Engineer: The surface this nanobody covers is a loop of the target, with parts of a nearby strand and helix. The target is RNA 2',3'-cyclic phosphodiesterase from Salinisphaera.

Target sequence: MTAGDESKRQRLFFALWPPADVAERIAEIGRTLDGPGAVVPCDKLHVTLAFHGACDPAGRDALLARAEHVTIAPFDLVFDRLDGFDKPRLIWLGLSRPPAALFELAEFLRADTLDPRAFVPHITLQRRAGPISARPVAPIAWRAREFVLAESGARGVPGGYRILARWPLAGEA

Starting nanobody: QLQLVESGGGLVQAGGSMRLSCAASRNIASFAVGWHRQAPGKQRELVAKIFRTTPSYADSVKGRFTISRDNTKNTVYLQMNSLKVEDTAVYYCAALDWETNTAYWGQGTQVTVSS

Predicted complex (target, then binder):
């Protein structure tokens, strides 16, 4: 069996997706920033929890099975700062006081990833961006009640995301 | 484009040792690399990974398995000691170009541990 058949691979990641009204408020910040960056559209704003990259069907099935074991309760997110990465060059919205539950969820979902990067929770606002100094912004908040498995770059959805599955955050608060 | 080819698998008695190799078709020094395995009837799981010089291991193999890499030979290794029947699986080499979020997988090599 040719286990490396690339035609069957999907680029998969776990994420939190903001509610539509919250996403519109976040998008407004991205649209008002000066500089050369490409603004991320409202419907693509999200918090990546765990990137798993190109997965064959066995890898996808393992991710689905792992997600079924999440027992973390809903938690509040308060995004209140702008910052950037240099490589890749991004401007993003972050949290000055991220909740512990967010890190617990991400670490559980990252357990099988090769990704060496420390988890820095953020919502990308611009790609290929100019430099930015970290600074506070008026807070935007919502309560995380579910997480998703998403596919990046699916055929028929160029440059977009397809939500493959959703799970409630159903533990006790 | 990157190709990964595993070798070194086969049959080994419990308590024995085996070394897996993964040859990459080009330089992977900047990549995060690792080994996954899939036992019959089970989900694929990460066994070991290494980025630069920092390894990490699944609990089930800590103290028995060692991942290493030789960047001059574009090769990743998994030294497996004190093998158990439960280690029987197809072992897959994987590499992640974390800058582009592109993952690459080998075809796998069978490891069979007999009692």
């Amino acid at each position: 069996m040719t286990a490396g058949d690339e035609s069957k691979r999907q680029r998969l990641f776990f994420a939190l997706w903001p509610p539509a009204d919250v996403a519109e408020r976040i998008a407004e910040i991205g649209r008002t920033l000066d500089g050369p960056g490409a603004v991320v559209p409202c419907d693509k704003l999200h918090v990546t929890l765990a990137f798993h990259g190109a997965c064959d069907p066995a890898g996808r099935d393992a991710l689905l099975a792992r997600a079924e074991h999440v027992t973390i309760a809903p938690f509040d997110l308060v995004f209140d700062r702008l910052d950037g990465f240099d490589k890749p060059r991004l401007i993003w919205l972050g949290l000055s006081r991220p909740p512990a539950a967010l890190f617990e969820l991400a670490e559980f979902l990252r357990a099988d990833t090769l990704d060496p990067r420390a988890f820095v929770p953020h919502i990308t606002l611009q790609r290929r961006a100019g430099p930015i100094s970290a600074r506070p912004v008026a807070p935007i908040a919502w309560r995380a009640r579910e997480f998703v498995l998403a596919e990046s770059g699916a055929r028929g959805v160029p440059g977009g995301y397809r939500i493959l599955a959703r799970w409630p955050l159903a533990g006790e608060a | 484009q990157l190709q990964l080819v595993e070798s070194g698998g086969g049959l080994v008695q419990a308590g024995g040792s085996m070394r897996l190799s993964c040859a990459a078709s080009r330089n992977i020094a900047s990549f995060a690399v690792g080994w996954h395995r899939q036992a019959p009837g089970k989900q694929r799981e990460l066994v070991a990974k290494i980025f630069r010089t920092t390894p990490s291991y699944a609990d089930s193999v800590k103290g028995r398995f060692t991942i290493s890499r030789d960047n001059t030979k574009n090769t990743v290794y998994l030294q497996m000691n004190s093998l158990k029947v439960e280690d029987t699986a197809v072992y897959y080499c994987a590499a992640l170009d974390w800058e582009t979020n592109t993952a690459y997988w080998g075809q796998g090599t069978q490891v069979t541990v007999s009692s």

What holds them together?

Analyst: Every structure and outcome here is a computed prediction, untested by experiment. Numbering runs sequentially along each chain, not by an antibody scheme, and both chains have a Phe51. The binder's Ala32, His36, Lys49 and Leu96 surround Leu114 in the target loop, while its Ala32, Phe51 and Trp98 meet target Pro116. Framework Gln43 rests on the helix, and Arg44 pairs with target Asp56. Each mutant is built on the incumbent, the best design so far, and compared with it.

Engineer: What does G34A do in CDR1?

Analyst: Predicted affinity decreases. Binder Gly34 only grazes target Leu114, and with alanine there is no reliable placement of the binder. There may be too little room for even a methyl group.

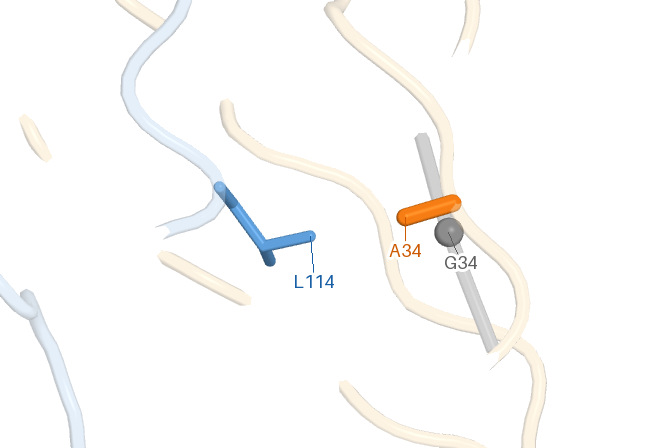
G34A beside target Leu114, with the old side chain in gray, the new one in orange and the target in blue. These views use one predicted model apiece and draw its polar contacts as dashes; a bond that most other predictions lack is treated as absent in the text.

Engineer: And K49Y/W98Y, in CDR2 and CDR3?

Analyst: It scores far below the incumbent. Binder Lys49 hydrogen-bonds to the backbone of target Thr113 and lies against Leu114, while binder Trp98 covers target Pro116 and Arg117. The mutant's pose is uncertain. A rigid tyrosine may not reproduce lysine's flexible reach, but either substitution could be responsible.

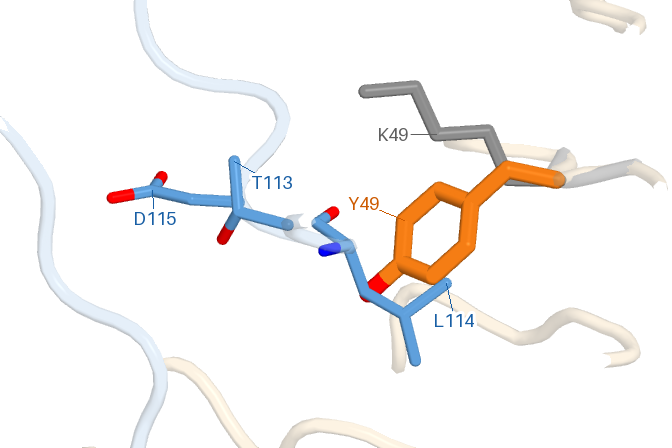
K49Y, laid onto the incumbent's pose, with target Thr113, Leu114 and Asp115.

Engineer: How does A32F/F51L fare, across CDR1 and CDR2?

Analyst: Predicted affinity decreases. Both original side chains touch target Pro116, and binder Ala32 also meets Leu114. Enlarging one while shrinking the other may spoil the fit around the proline, though no dependable structure shows this.

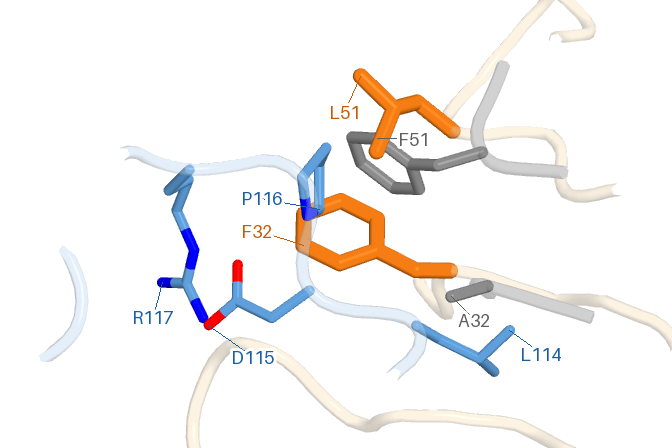
A32F/F51L with target Leu114, Asp115, Pro116 and Arg117.

Engineer: What about F51T alone?

Analyst: That mutant scores below the incumbent, and its placement is unresolved. Short, polar threonine probably cannot replace the aromatic face that binder Phe51 offers to the ring of target Pro116.

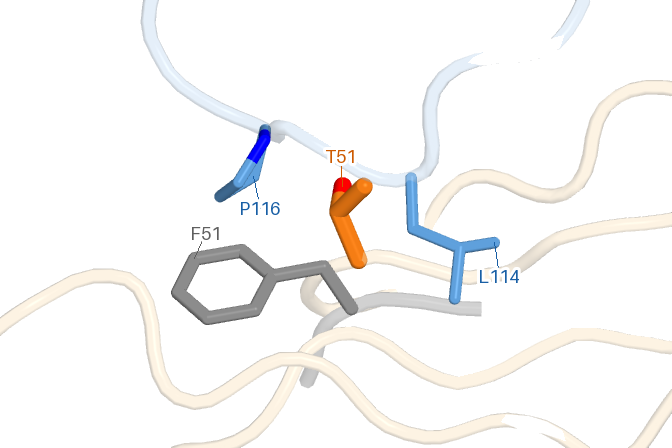
F51T with target Leu114 and Pro116.

Engineer: And with a CDR3 substitution, as F51T/A95V?

Analyst: This also scores below the incumbent, with no trustworthy pose. Binder Ala95 just brushes target Leu114, and a larger hydrophobe there does not make up for losing the ring at position 51.

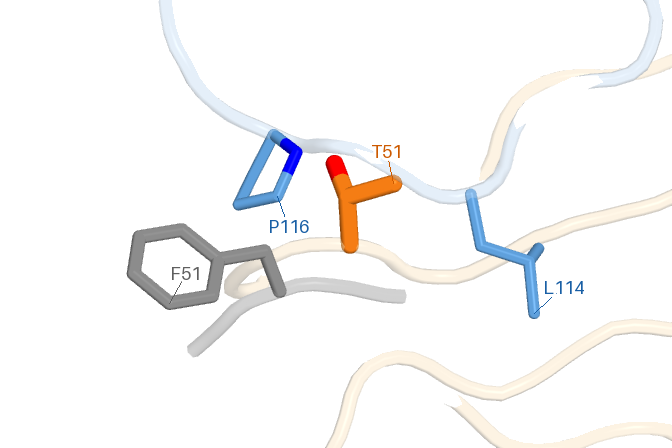
The F51T substitution of F51T/A95V, with target Leu114 and Pro116.

Engineer: What happens with A95I?

Analyst: Predicted affinity decreases. Isoleucine might seem a natural partner for target Leu114, but the binder no longer settles into a clear position. The light contact of Ala95 need not mean there is space for a branched side chain.

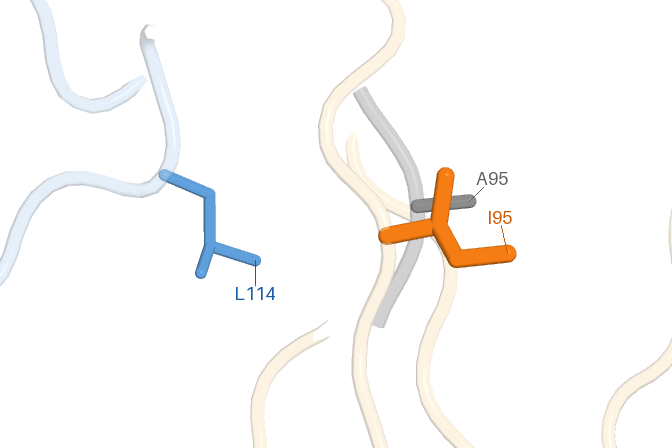
A95I beside target Leu114.

Engineer: And next door, L96I?

Analyst: It scores below the incumbent. Binder Leu96 lies against target Leu114 and Asp115, whereas the isoleucine's contacts cannot be assigned. The two are equal in size, so branching next to the backbone is a plausible cause.

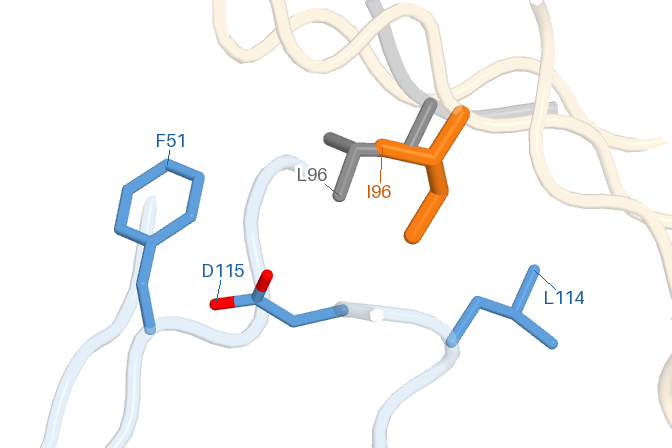
L96I with target Phe51, Leu114 and Asp115.

Engineer: How about K49R/E99Q?

Analyst: Predicted affinity decreases, and the pose is in doubt. Arginine keeps the charge of binder Lys49, but its broader tip may fit the target's Thr113 backbone poorly. Glutamine cannot form the salt bridge that CDR3's Glu99 makes with target Lys87. These effects cannot be separated.

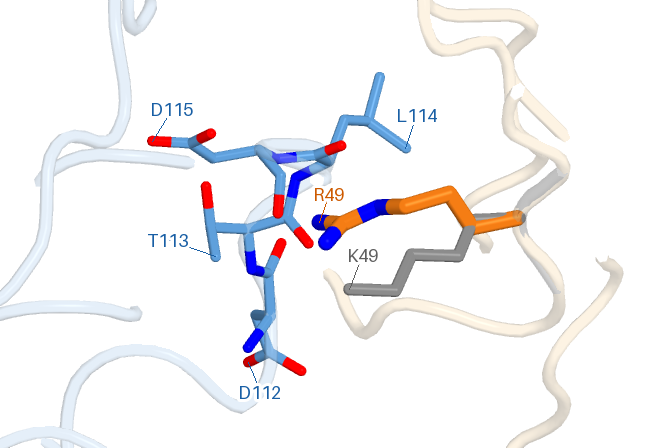
K49R, laid onto the incumbent's pose, with target Asp112, Thr113, Leu114 and Asp115.

Engineer: What does W98E give?

Analyst: It scores about level, so the incumbent stays. Glutamate only skims target Pro116 and Arg117, where tryptophan packs against them. Either that packing contributes little, or a negative charge near the arginine offsets its loss.

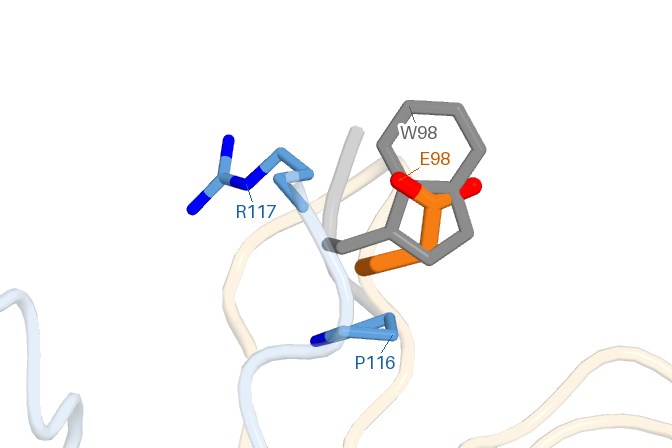
W98E with target Pro116 and Arg117.

Engineer: And F51M?

Analyst: The mutant scores below the incumbent and lacks a convincing pose. Methionine is hydrophobic but flexible, which suggests that target Pro116 favors the flat ring of binder Phe51 over greasiness alone.

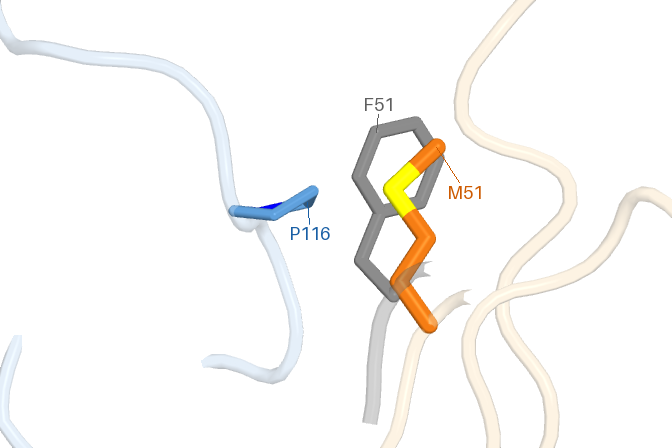
F51M beside target Pro116.

Engineer: What about L96F/N101D, both in CDR3?

Analyst: Predicted affinity increases, and this becomes the incumbent. Binder Phe96 keeps leucine's contacts with target Leu114 and Asp115 and also reaches target Phe51 and Pro116, spanning strand and loop. Binder Asp101, like the asparagine, rests on target Phe51, but replaces a hydrogen bond to Arg117 with a salt bridge and adds a backbone hydrogen bond to Arg11. Binder Trp98 gains a backbone hydrogen bond to target Arg117. Broader packing and charge pairing could both help, and neither substitution can take sole credit.

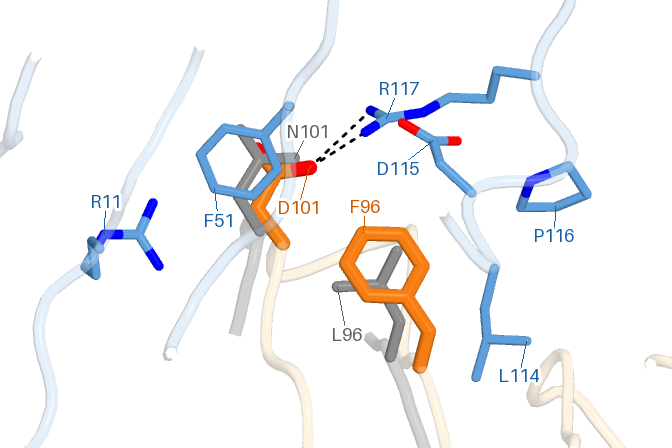
L96F/N101D with target Arg11, Phe51, Leu114, Asp115, Pro116 and Arg117.

Engineer: From there, what does D101W do?

Analyst: Predicted affinity decreases sharply. Binder Asp101 sits among target Arg11, Phe51 and Arg117, and tryptophan yields no credible arrangement. It removes the charge and is probably too bulky for that space.

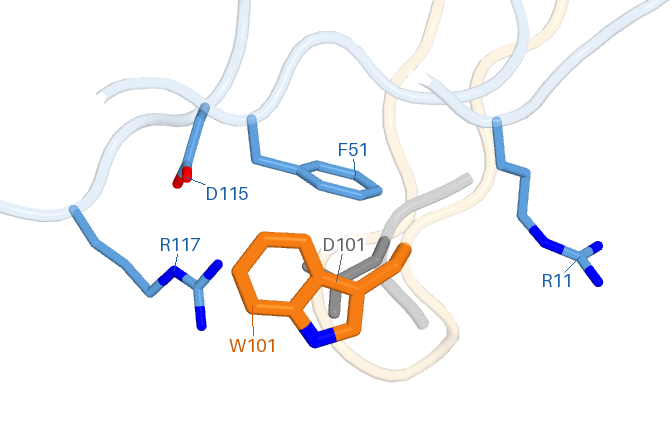
D101W with target Arg11, Phe51, Asp115 and Arg117.

Engineer: And T102E, further along CDR3?

Analyst: It scores above the incumbent and is carried forward. Neither threonine nor glutamate holds a steady target contact in this comparison, and binder Leu46 loses a backbone hydrogen bond to target Asp112. The contacts do not explain the gain.

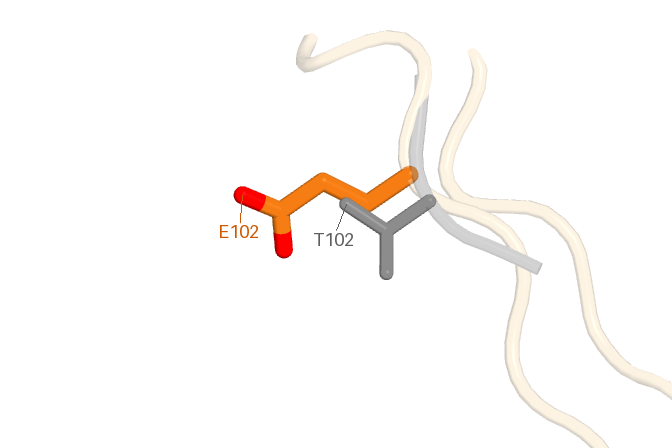
T102E, with no target residue near enough to be drawn.

Engineer: How does W98M/D101A compare?

Analyst: It scores below the incumbent. Binder Met98 still lies on target Pro116 and Arg117, and Ala101 on target Phe51. However, the backbone hydrogen bonds to target Arg117 and Arg11 disappear, along with the Arg117 salt bridge. Losing these polar links together may explain the drop.

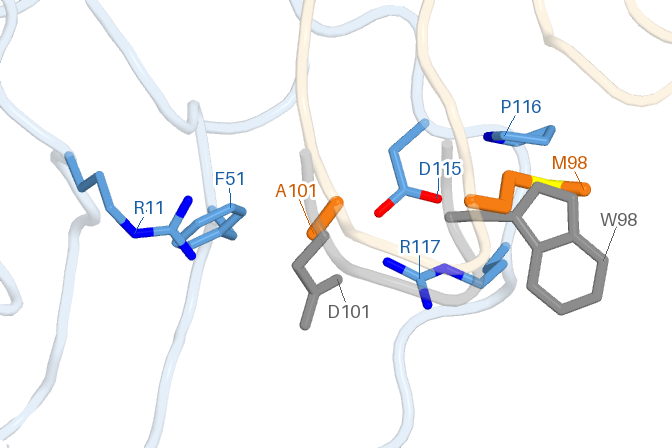
W98M/D101A with target Arg11, Phe51, Asp115, Pro116 and Arg117.

Engineer: Back in CDR2, what about F51S?

Analyst: Predicted affinity decreases. Serine still touches target Pro116, but binder Ala32 loses its packing there, and binder His36 loses its packing on target Leu114. The phenyl ring may help seat the whole loop against the binder.

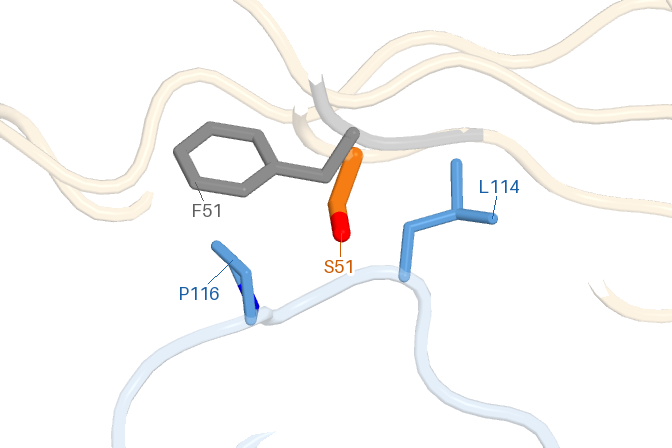
F51S with target Leu114 and Pro116.

Engineer: What does A103L do in CDR3?

Analyst: Predicted affinity increases, making this the incumbent. Binder Ala103 scarcely reaches target His52, Gly53 and Ala54, whereas leucine packs against Gly53 and Ala54. Those small strand residues plausibly leave room for a longer nonpolar side chain.

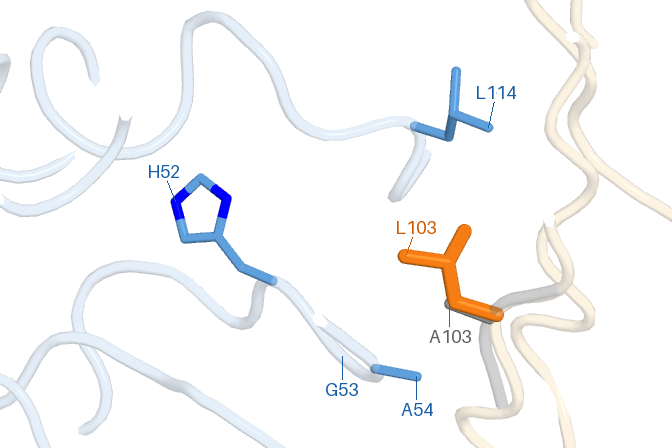
A103L with target His52, Gly53, Ala54 and Leu114.

Engineer: And D101L?

Analyst: Predicted affinity is essentially unchanged, so binder Asp101 stays. Leucine keeps the backbone hydrogen bond to target Arg11 and the packing on target Phe51. Target Arg117 loses both the salt bridge and its hydrogen bond with the backbone of binder Trp98. The charge therefore seems dispensable, perhaps because hydrophobic contact compensates.

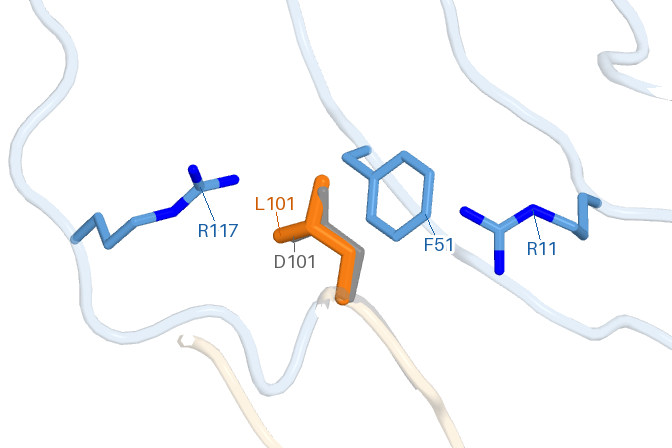
D101L with target Arg11, Phe51 and Arg117.

Engineer: What about A94W, at the base of CDR3?

Analyst: That mutant scores far below the incumbent. Binder Ala94 makes only glancing contact with target Leu114, and the mutant cannot be placed reliably. An indole may crowd the target loop or disturb the nanobody's own packing.

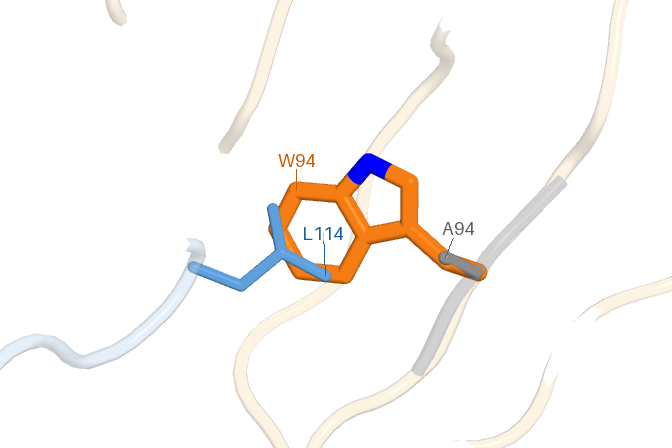
A94W, laid onto the incumbent's pose, beside target Leu114.

Engineer: Which design ranks highest overall?

Analyst: The one carrying L96F/N101D/T102E/A103L, which scores far above the start and has a confidently predicted interface.

Its sequence: QLQLVESGGGLVQAGGSMRLSCAASRNIASFAVGWHRQAPGKQRELVAKIFRTTPSYADSVKGRFTISRDNTKNTVYLQMNSLKVEDTAVYYCAAFDWETDELYWGQGTQVTVSS

In this complex, binder Glu102 does form a salt bridge with target Arg11, a possible reason for its benefit. Framework Trp105 lies against target Arg9 and hydrogen-bonds to the backbone of Ala54.

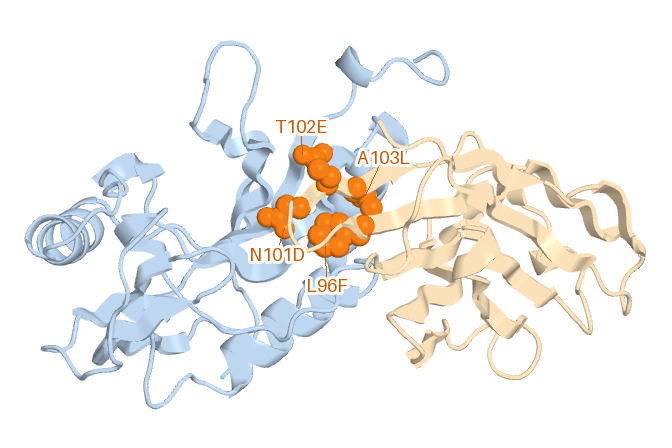
The whole final complex, with the target pale blue, the binder pale orange and the L96F/N101D/T102E/A103L side chains as orange spheres.

Engineer: So what does this target want from a binder?

Analyst: The predictions favor a close fit around target Leu114 and Pro116, with aromatic rings at binder positions 51 and 96 and small residues at 34, 94, 95 and probably 32. The binder's His36 and Lys49 hydrogen-bond to that loop's backbone, while its Gln43 and Arg44 hold target Ala62 and Asp56.

They also favor leucine at binder position 103, over target Gly53 and Ala54, and acidic residues at 101 and 102, near target Arg117 and Arg11. There is some latitude, since leucine does about as well at 101, as does glutamate at 98 in the starting design.

They disfavor tryptophan at binder positions 94 and 101, isoleucine at 95 and 96, and nonaromatic replacements for binder Phe51. Replacing binder Lys49 also looks risky, though that evidence comes only from paired substitutions.